The target is the dCTP deaminase dUTPase of an unclassified Caudoviricetes virus.

Target sequence: MATLSDFTLRRRIDWGELISDWRKPLSIQPASVEVRLDENIITYRHGDENITIGENGYELLPGEFILASTQEKVSVPADLVARVEGKSSWARRGILVHVSAGYIDPGFQGNVTLEIANLHSAKSAILHPGDRIAQIAFEDLDRPASMPYGTNGLGSHYQGQTGVTPSAMGVE

Starting binder: GEAFRQALLEHLKAQFPWYLRKHHPDFPASEFLKLRSMEDLGRFLEKYRGSPMGRIYQEFLQDPTFQENKREFLEAWRAQ

The predicted pose of the binder on its target:
């Protein structure tokens, strides 16, 4: 089982798999694809608010947490799993980019929701739409999943999601 | 019923592209992935009757990995 390299990533994407709906040219890395921050976010400074980031960016305050989304649509074929990872450049600035379901199941289709927190105690960071905010690696399964995400309806809470999506399970 | 027919189509659309990539990489899955119903699948198969794509689909139906995955799908469907 192997992580897909840049050659294979390019080929699969050219065939219409893995990634779609990019706005700026895809950033294909040796073993991953970088994904870009969408302009629509959910902030919590004044209750739960949907905000569209403008041309001046969004100032993420010290200690602030937001939900965001990828611009790109991710489509994981039945024979692959995807892993979303943060980038060291953001982490060194104190900006944690997290994906609660960091393994994305075979069969998933949609924009990926990102949890972004500024862990710096004193400095803000400015987020702009189109920032390379995370990266996705794809790994071969030993065989295609017999029951990809979305099969038979059960457990498929986020299938087909667009934009940033709050939890579908109902919060306790 | 219609729910089953649609679920079966989605299962096939999850499995056949893998078979194409693994065994017949020059044949793109794009047209197959656009099928919306079992009726569309029927038209697809008629369009490709006697062609390489049609023969490849029939090979796929006999592939052991697909047969195992289909059995799991059918068992899960019946358990609902």
């Amino acid at each position: 089982m192997a992580t897909l390299s840049d050659f294979t990533l390019r080929r699969r994407i050219d065939w219409g798999e893995l990634i779609s709906d990019w706005r700026k040219p895809l950033s294909i890395q040796p073993a991953s694809v970088e994904v870009r921050l969408d302009e629509n976010i959910i902030t919590y400074r004044h209750g739960d608010e949907n905000i569209t980031i403008g041309e001046n960016g969004y100032e993420l305050l010290p200690g602030e947490f937001i939900l965001a989304s990828t611009q790109e649509k991710v489509s994981v074929p039945a024979d692959l799993v995807a892993r979303v990872e943060g980038k060291s450049s953001w982490a060194r600035r104190g900006i944690l980019v997290h994906v609660s379901a960091g393994y994305i199941d075979p069969g998933f289709q949609g924009n990926v929701t990102l949890e972004i927190a500024n862990l710096h105690s004193a400095k803000s960071a400015i987020l702009h739409p189109g920032d390379r905010i995370a990266q996705i690696a794809f790994e071969d399964l030993d065989r295609p999943a017999s029951m990809p995400y979305g099969t038979n309806g059960l457990g498929s809470h986020y299938q087909g999601q667009t934009g940033v999506t709050p939890s579908a399970m109902g919060v306790e | 019923g219609e729910a089953f027919r649609q679920a079966l189509l989605e299962h096939l659309k999850a499995q056949f592209p893998w078979y194409l990539r693994k065994h017949h990489p020059d044949f793109p899955a794009s047209e197959f992935l656009k099928l919306r119903s079992m009726e569309d699948l029927g038209r697809f198969l008629e369009k490709y009757r006697g062609s390489p794509m049609g023969r490849i689909y029939q090979e796929f139906l006999q592939d052991p990995t697909f047969q195992e995955n289909k059995r799991e799908f059918l068992e899960a469907w019946r358990a609902q």

Nothing here was measured: all structures and effects on binding are computed predictions.

## Round 1: lysine 34

Carrying K34->R, the binder is predicted to attach about as firmly as the starting design, our baseline. K34, in binder helix 2, has no steady target contact, so exchanging one positive side chain for another plausibly matters little. The variant has no reliable pose and is not kept.

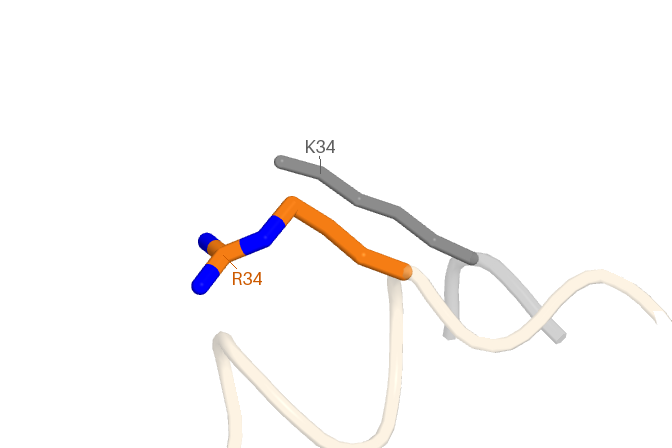
Binder K34->R, with the old side chain gray and the new one orange; target residues, blue in close-ups, are too distant to be drawn. The close-ups each come from a single predicted structure, whose polar contacts are dashed; a bond that most other predictions lack is treated as absent in the text.

## Round 2: two aromatics

The pair A14->Y and F73->W is predicted to be roughly neutral for affinity. A14, in binder helix 1, only grazes target A78 and P148, while F73, in helix 5, lies against target M147 and T151. With no dependable pose, we cannot tell whether the larger side chains do little or cancel out. The baseline stands.

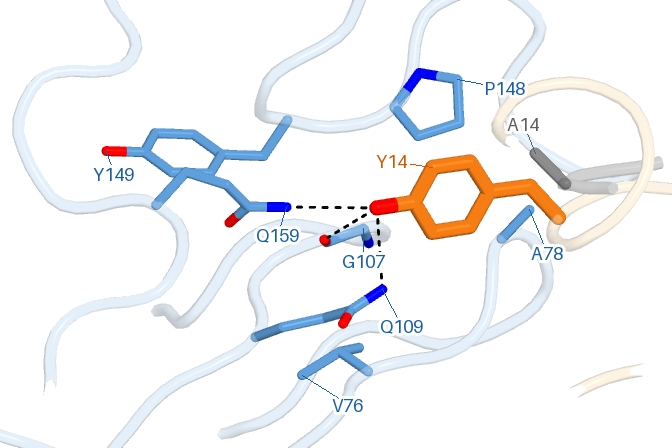
Binder A14->Y, with target residues including A78, P148 and Y149.

## Round 3: arginine 21

With R21->K, the modelled interaction is disfavoured. R21, in binder helix 1, rests against target R12 and W15 and forms a salt bridge with D79, though it sits uncomfortably near R12's positive charge. Lysine presumably keeps that repulsion while giving up the flat guanidinium group that suits a tryptophan neighbour. Its pose is uncertain, and R21 stays.

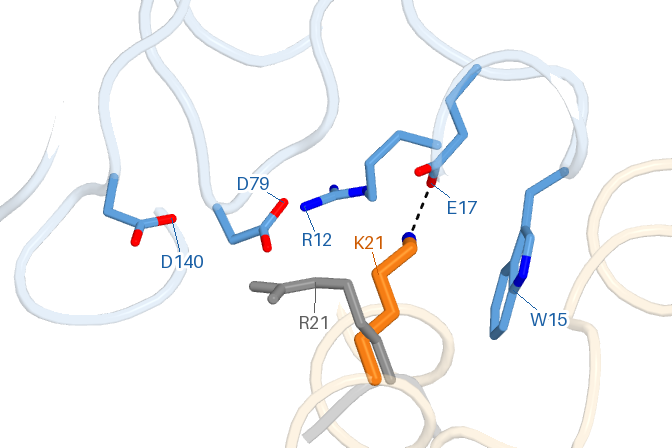
Binder R21->K, with target R12, W15, E17 and D79.

## Round 4: positions 21 and 73

Taken together, R21->H and F73->W may well give tighter binding than the baseline, the prediction suggests. H21 still lies against target R12 and W15, but trades the D79 salt bridge for packing and a hydrogen bond with E17. Being mostly uncharged, histidine should ease the repulsion from R12. Binder W73 keeps target M147 and loses T151, the pose shifts, and binder L33 reaches target E17. Neither replacement is tested alone, so the credit is shared, and both enter the baseline.

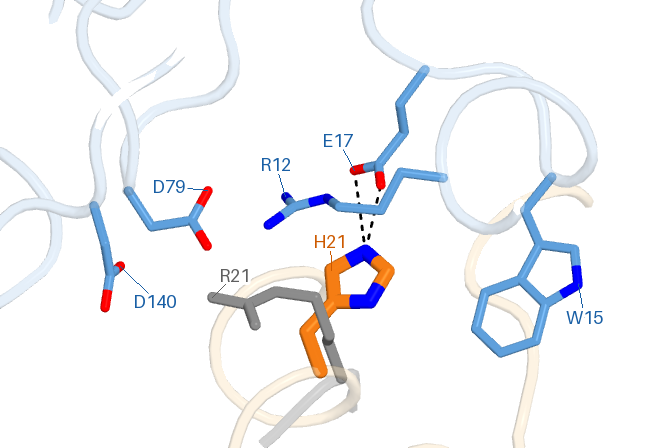
Binder R21->H, with target R12, W15, E17 and D79.

## Round 5: phenylalanine 27

Given F27->Q, the binder is expected to bind much as before. This binder loop residue only brushes target W15, whether aromatic or polar, which suggests that it contributes little to the interface. F27 stays.

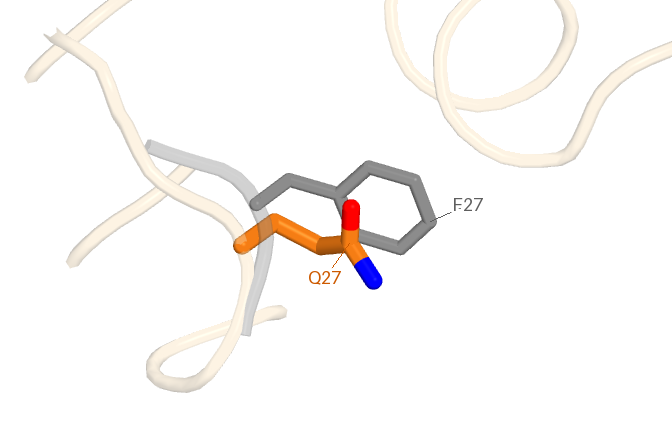
Binder F27->Q, with no target residue near enough to be drawn.

## Round 6: glutamine 15

Carrying Q15->E, the binder is predicted to attach far less firmly. Q15, in binder helix 1, sits against target P144 and hydrogen-bonds to the backbone of A145. Glutamate is nearly the same shape, but it is charged and cannot donate a hydrogen bond, so I suspect the amide is what this site needs. No convincing pose emerges, and Q15 is retained.

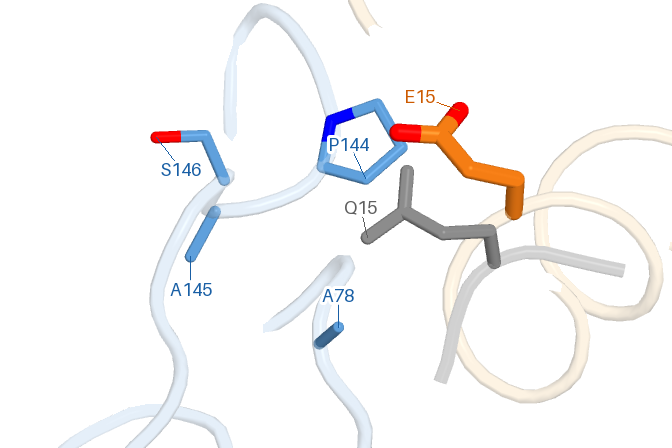
Binder Q15->E, with target A78, P144, A145 and S146.

## Round 7: positions 21 and 69

Combining H21->R with N69->G sharply reduces the computed affinity. Two anchors change at once: H21 at target R12, W15 and E17, and N69 in binder helix 5, which hydrogen-bonds to target R143 and the P144 backbone and touches S146. Arginine restores a positive charge near R12, while glycine removes a side chain and may loosen the helix. The pose is unreliable and the blame cannot be divided; neither is kept.

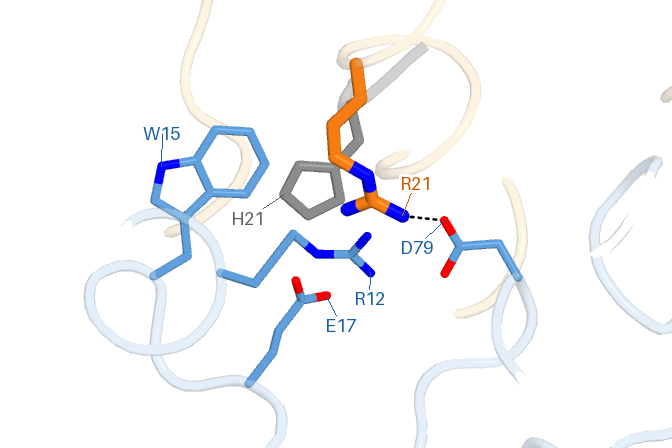
Binder H21->R, with target R12, W15, E17 and D79.

## Round 8: serine 30

With S30->T, the modelled interaction is favoured. S30, in binder helix 2, lies against target W15, yet T30 only skims W15 and D14, so its own contacts do not explain the gain. Binder L20 and A29 now meet target W15, hinting that the extra methyl group adjusts how this region sits. T30 joins the baseline.

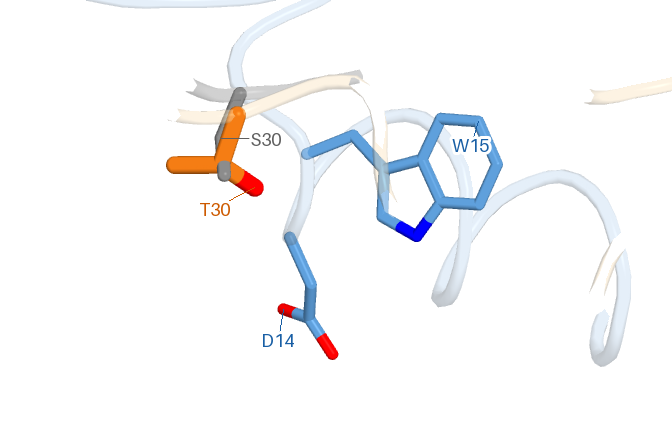
Binder S30->T, with target D14 and W15.

## Round 9: alanine 29

By itself, A29->P may well tighten binding in the model. Both residues contact target W15 from the start of binder helix 2, where proline is easily accommodated. Binder L20 leaves that tryptophan, but the preceding binder loop now engages target R11, through a backbone hydrogen bond from P25 and a salt bridge from D26. Proline probably stiffens the turn in a useful shape, and it is carried forward.

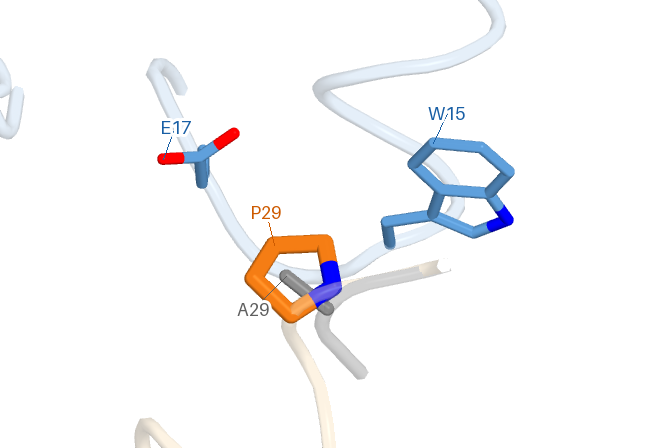
Binder A29->P, with target W15 and E17.

## Round 10: threonine 65

Given T65->Q, the binder is expected to bind less well. This helix 5 position keeps its backbone hydrogen bond and packing with target R143, but loses P144. The short, branched threonine seems to fit beside that proline better than a long, flexible glutamine. T65 stays.

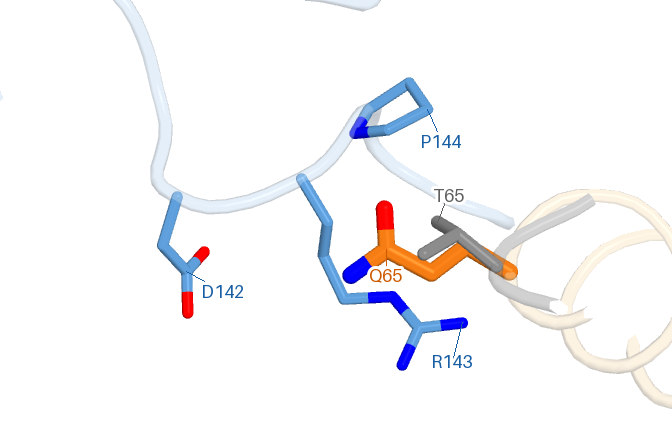
Binder T65->Q, with target D142, R143 and P144.

## Round 11: proline 28

Carrying P28->I, the binder is predicted to attach much more weakly. Isoleucine still contacts target W15 from the binder loop, but the losses spread: binder D26 loses its salt bridge to R11, T30 its packing on W15, and Q15 its packing on P144. I read this as proline holding a backbone shape that hydrophobicity cannot supply. The baseline is unchanged.

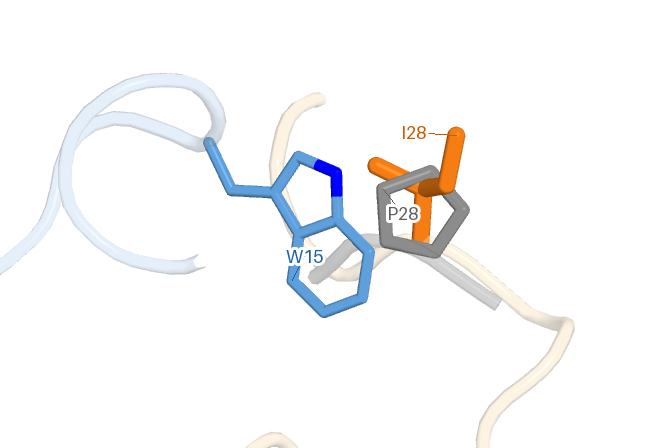
Binder P28->I, with target W15.

## Round 12: positions 29 and 77

Pairing P29->M with W77->L greatly reduces the computed affinity. M29 still touches target W15, although binder T30 no longer packs there. Position 77, in binder helix 5, has no steady target contact either way. Lost rigidity at 29 or altered packing within the binder could be responsible, and both replacements are dropped.

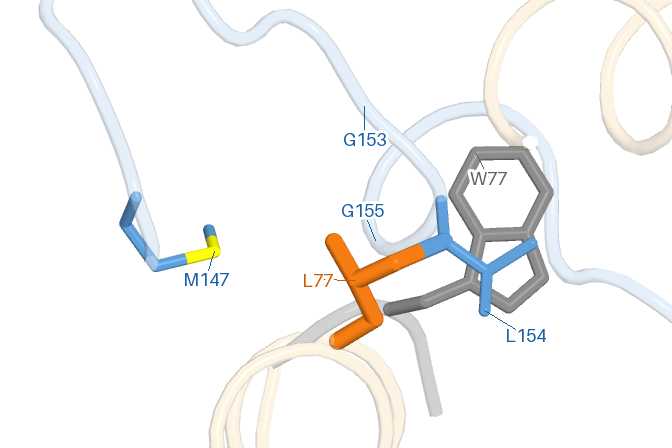
Binder W77->L, with the old binder laid onto the new pose, and target M147, G153, L154 and G155.

## Round 13: alanine 14

With A14->V, the modelled interaction is strongly disfavoured, and no trustworthy pose remains. Binder A14 makes only glancing contact with target A78 and P148. Size alone is a poor explanation, since tyrosine was tolerated in round 2, albeit alongside another replacement on an earlier baseline. Valine's branching may sit badly in helix 1. A14 stays.

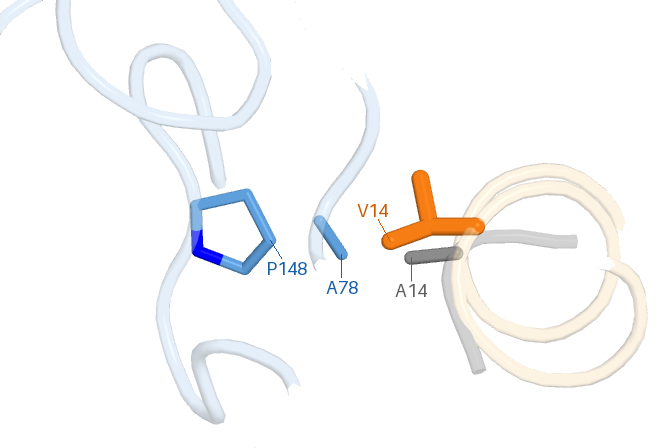
Binder A14->V, with target A78 and P148.

## Round 14: both prolines

Taken together, P28->V and P29->S may well leave binding far weaker, according to the prediction. Both positions pull back from target W15, which meets binder P17, L20 and L33 instead. Binder T30 loses its hydrogen bond to the W15 backbone, L33 leaves target E17, and Q15 stops packing on P144. The new contacts evidently do not compensate for what looks like a rearranged turn. Both prolines stay.

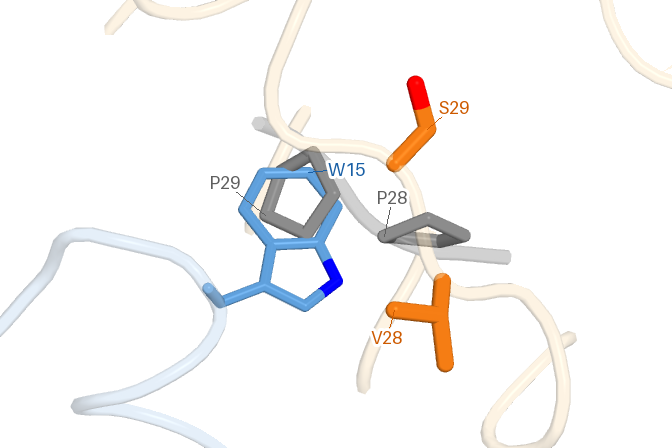
Binder P28->V and P29->S, with the old binder laid onto the new pose, and target W15.

## Round 15: positions 21 and 69 again

Given H21->R and N69->A, the binder is expected to bind far worse, and its pose is uncertain. Binder H21 by now hydrogen-bonds to both target R12 and E17. Alanine suits a helix but cannot make N69's side-chain hydrogen bonds, so glycine's flexibility is unlikely to be the whole story in round 7. The two positions remain confounded, and neither replacement is kept.

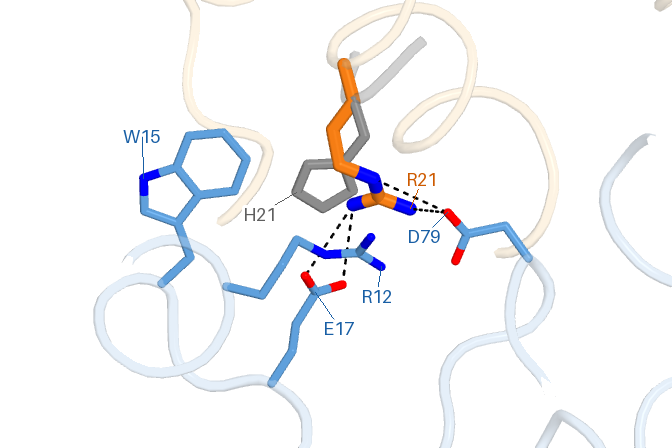
Binder H21->R, with target R12, W15, E17 and D79.

## Round 16: glutamate 68

Carrying E68->Y, the binder is predicted to attach less firmly. E68, in helix 5, forms a salt bridge with target R143, whereas tyrosine finds no steady partner. Binder T65 gains a hydrogen bond to R143, but N69 loses its own, E72 loses one to target S146, and Q15 no longer packs on P144. The charge pair probably steadies this whole network, and E68 stays.

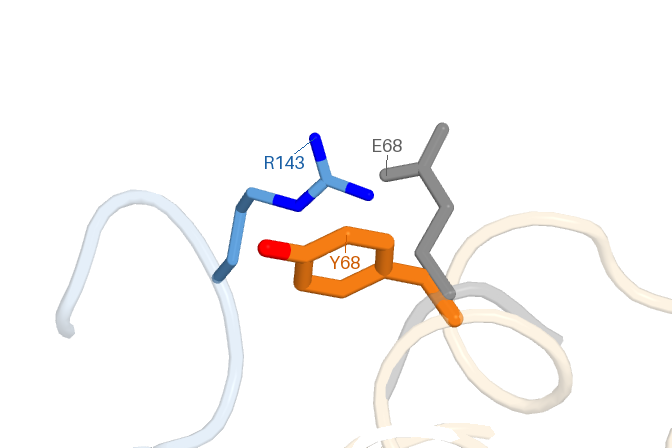
Binder E68->Y, with target R143.

## What the predictions favour

The best design is the round 9 baseline, carrying R21->H, A29->P, S30->T and F73->W. It is predicted to bind far better than the start, with a confidently modelled interface.

Final binder: GEAFRQALLEHLKAQFPWYLHKHHPDFPPTEFLKLRSMEDLGRFLEKYRGSPMGRIYQEFLQDPTFQENKREWLEAWRAQ

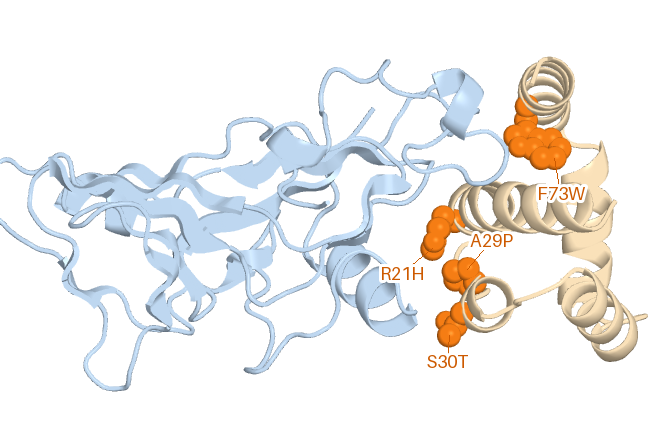
The final complex, with the target pale blue, the binder pale orange and the side chains that differ from the start as orange spheres.

The predictions favour a binder that holds two patches. Around target W15, they favour rigid prolines at binder 28 and 29, followed by threonine at 30. Binder D26 supplies a negative charge for target R11, H21 offers a mostly neutral, hydrogen-bonding ring between R12 and E17, and L33 rests against E17.

Along the target loop from R143 to M147, they favour binder amides at Q15 and N69 for backbone hydrogen bonds, a compact T65 beside P144, and an acidic E68 for R143. Binder W18 covers target D79 and P144, E72 meets S146, and W73 and A76 provide hydrophobic surface for M147, though none of these is tested alone.

The changes to avoid are an acid at binder 15, valine at 14, glutamine at 65, tyrosine at 68, loss of the prolines, and a positive charge at 21, especially together with a shortened side chain at 69.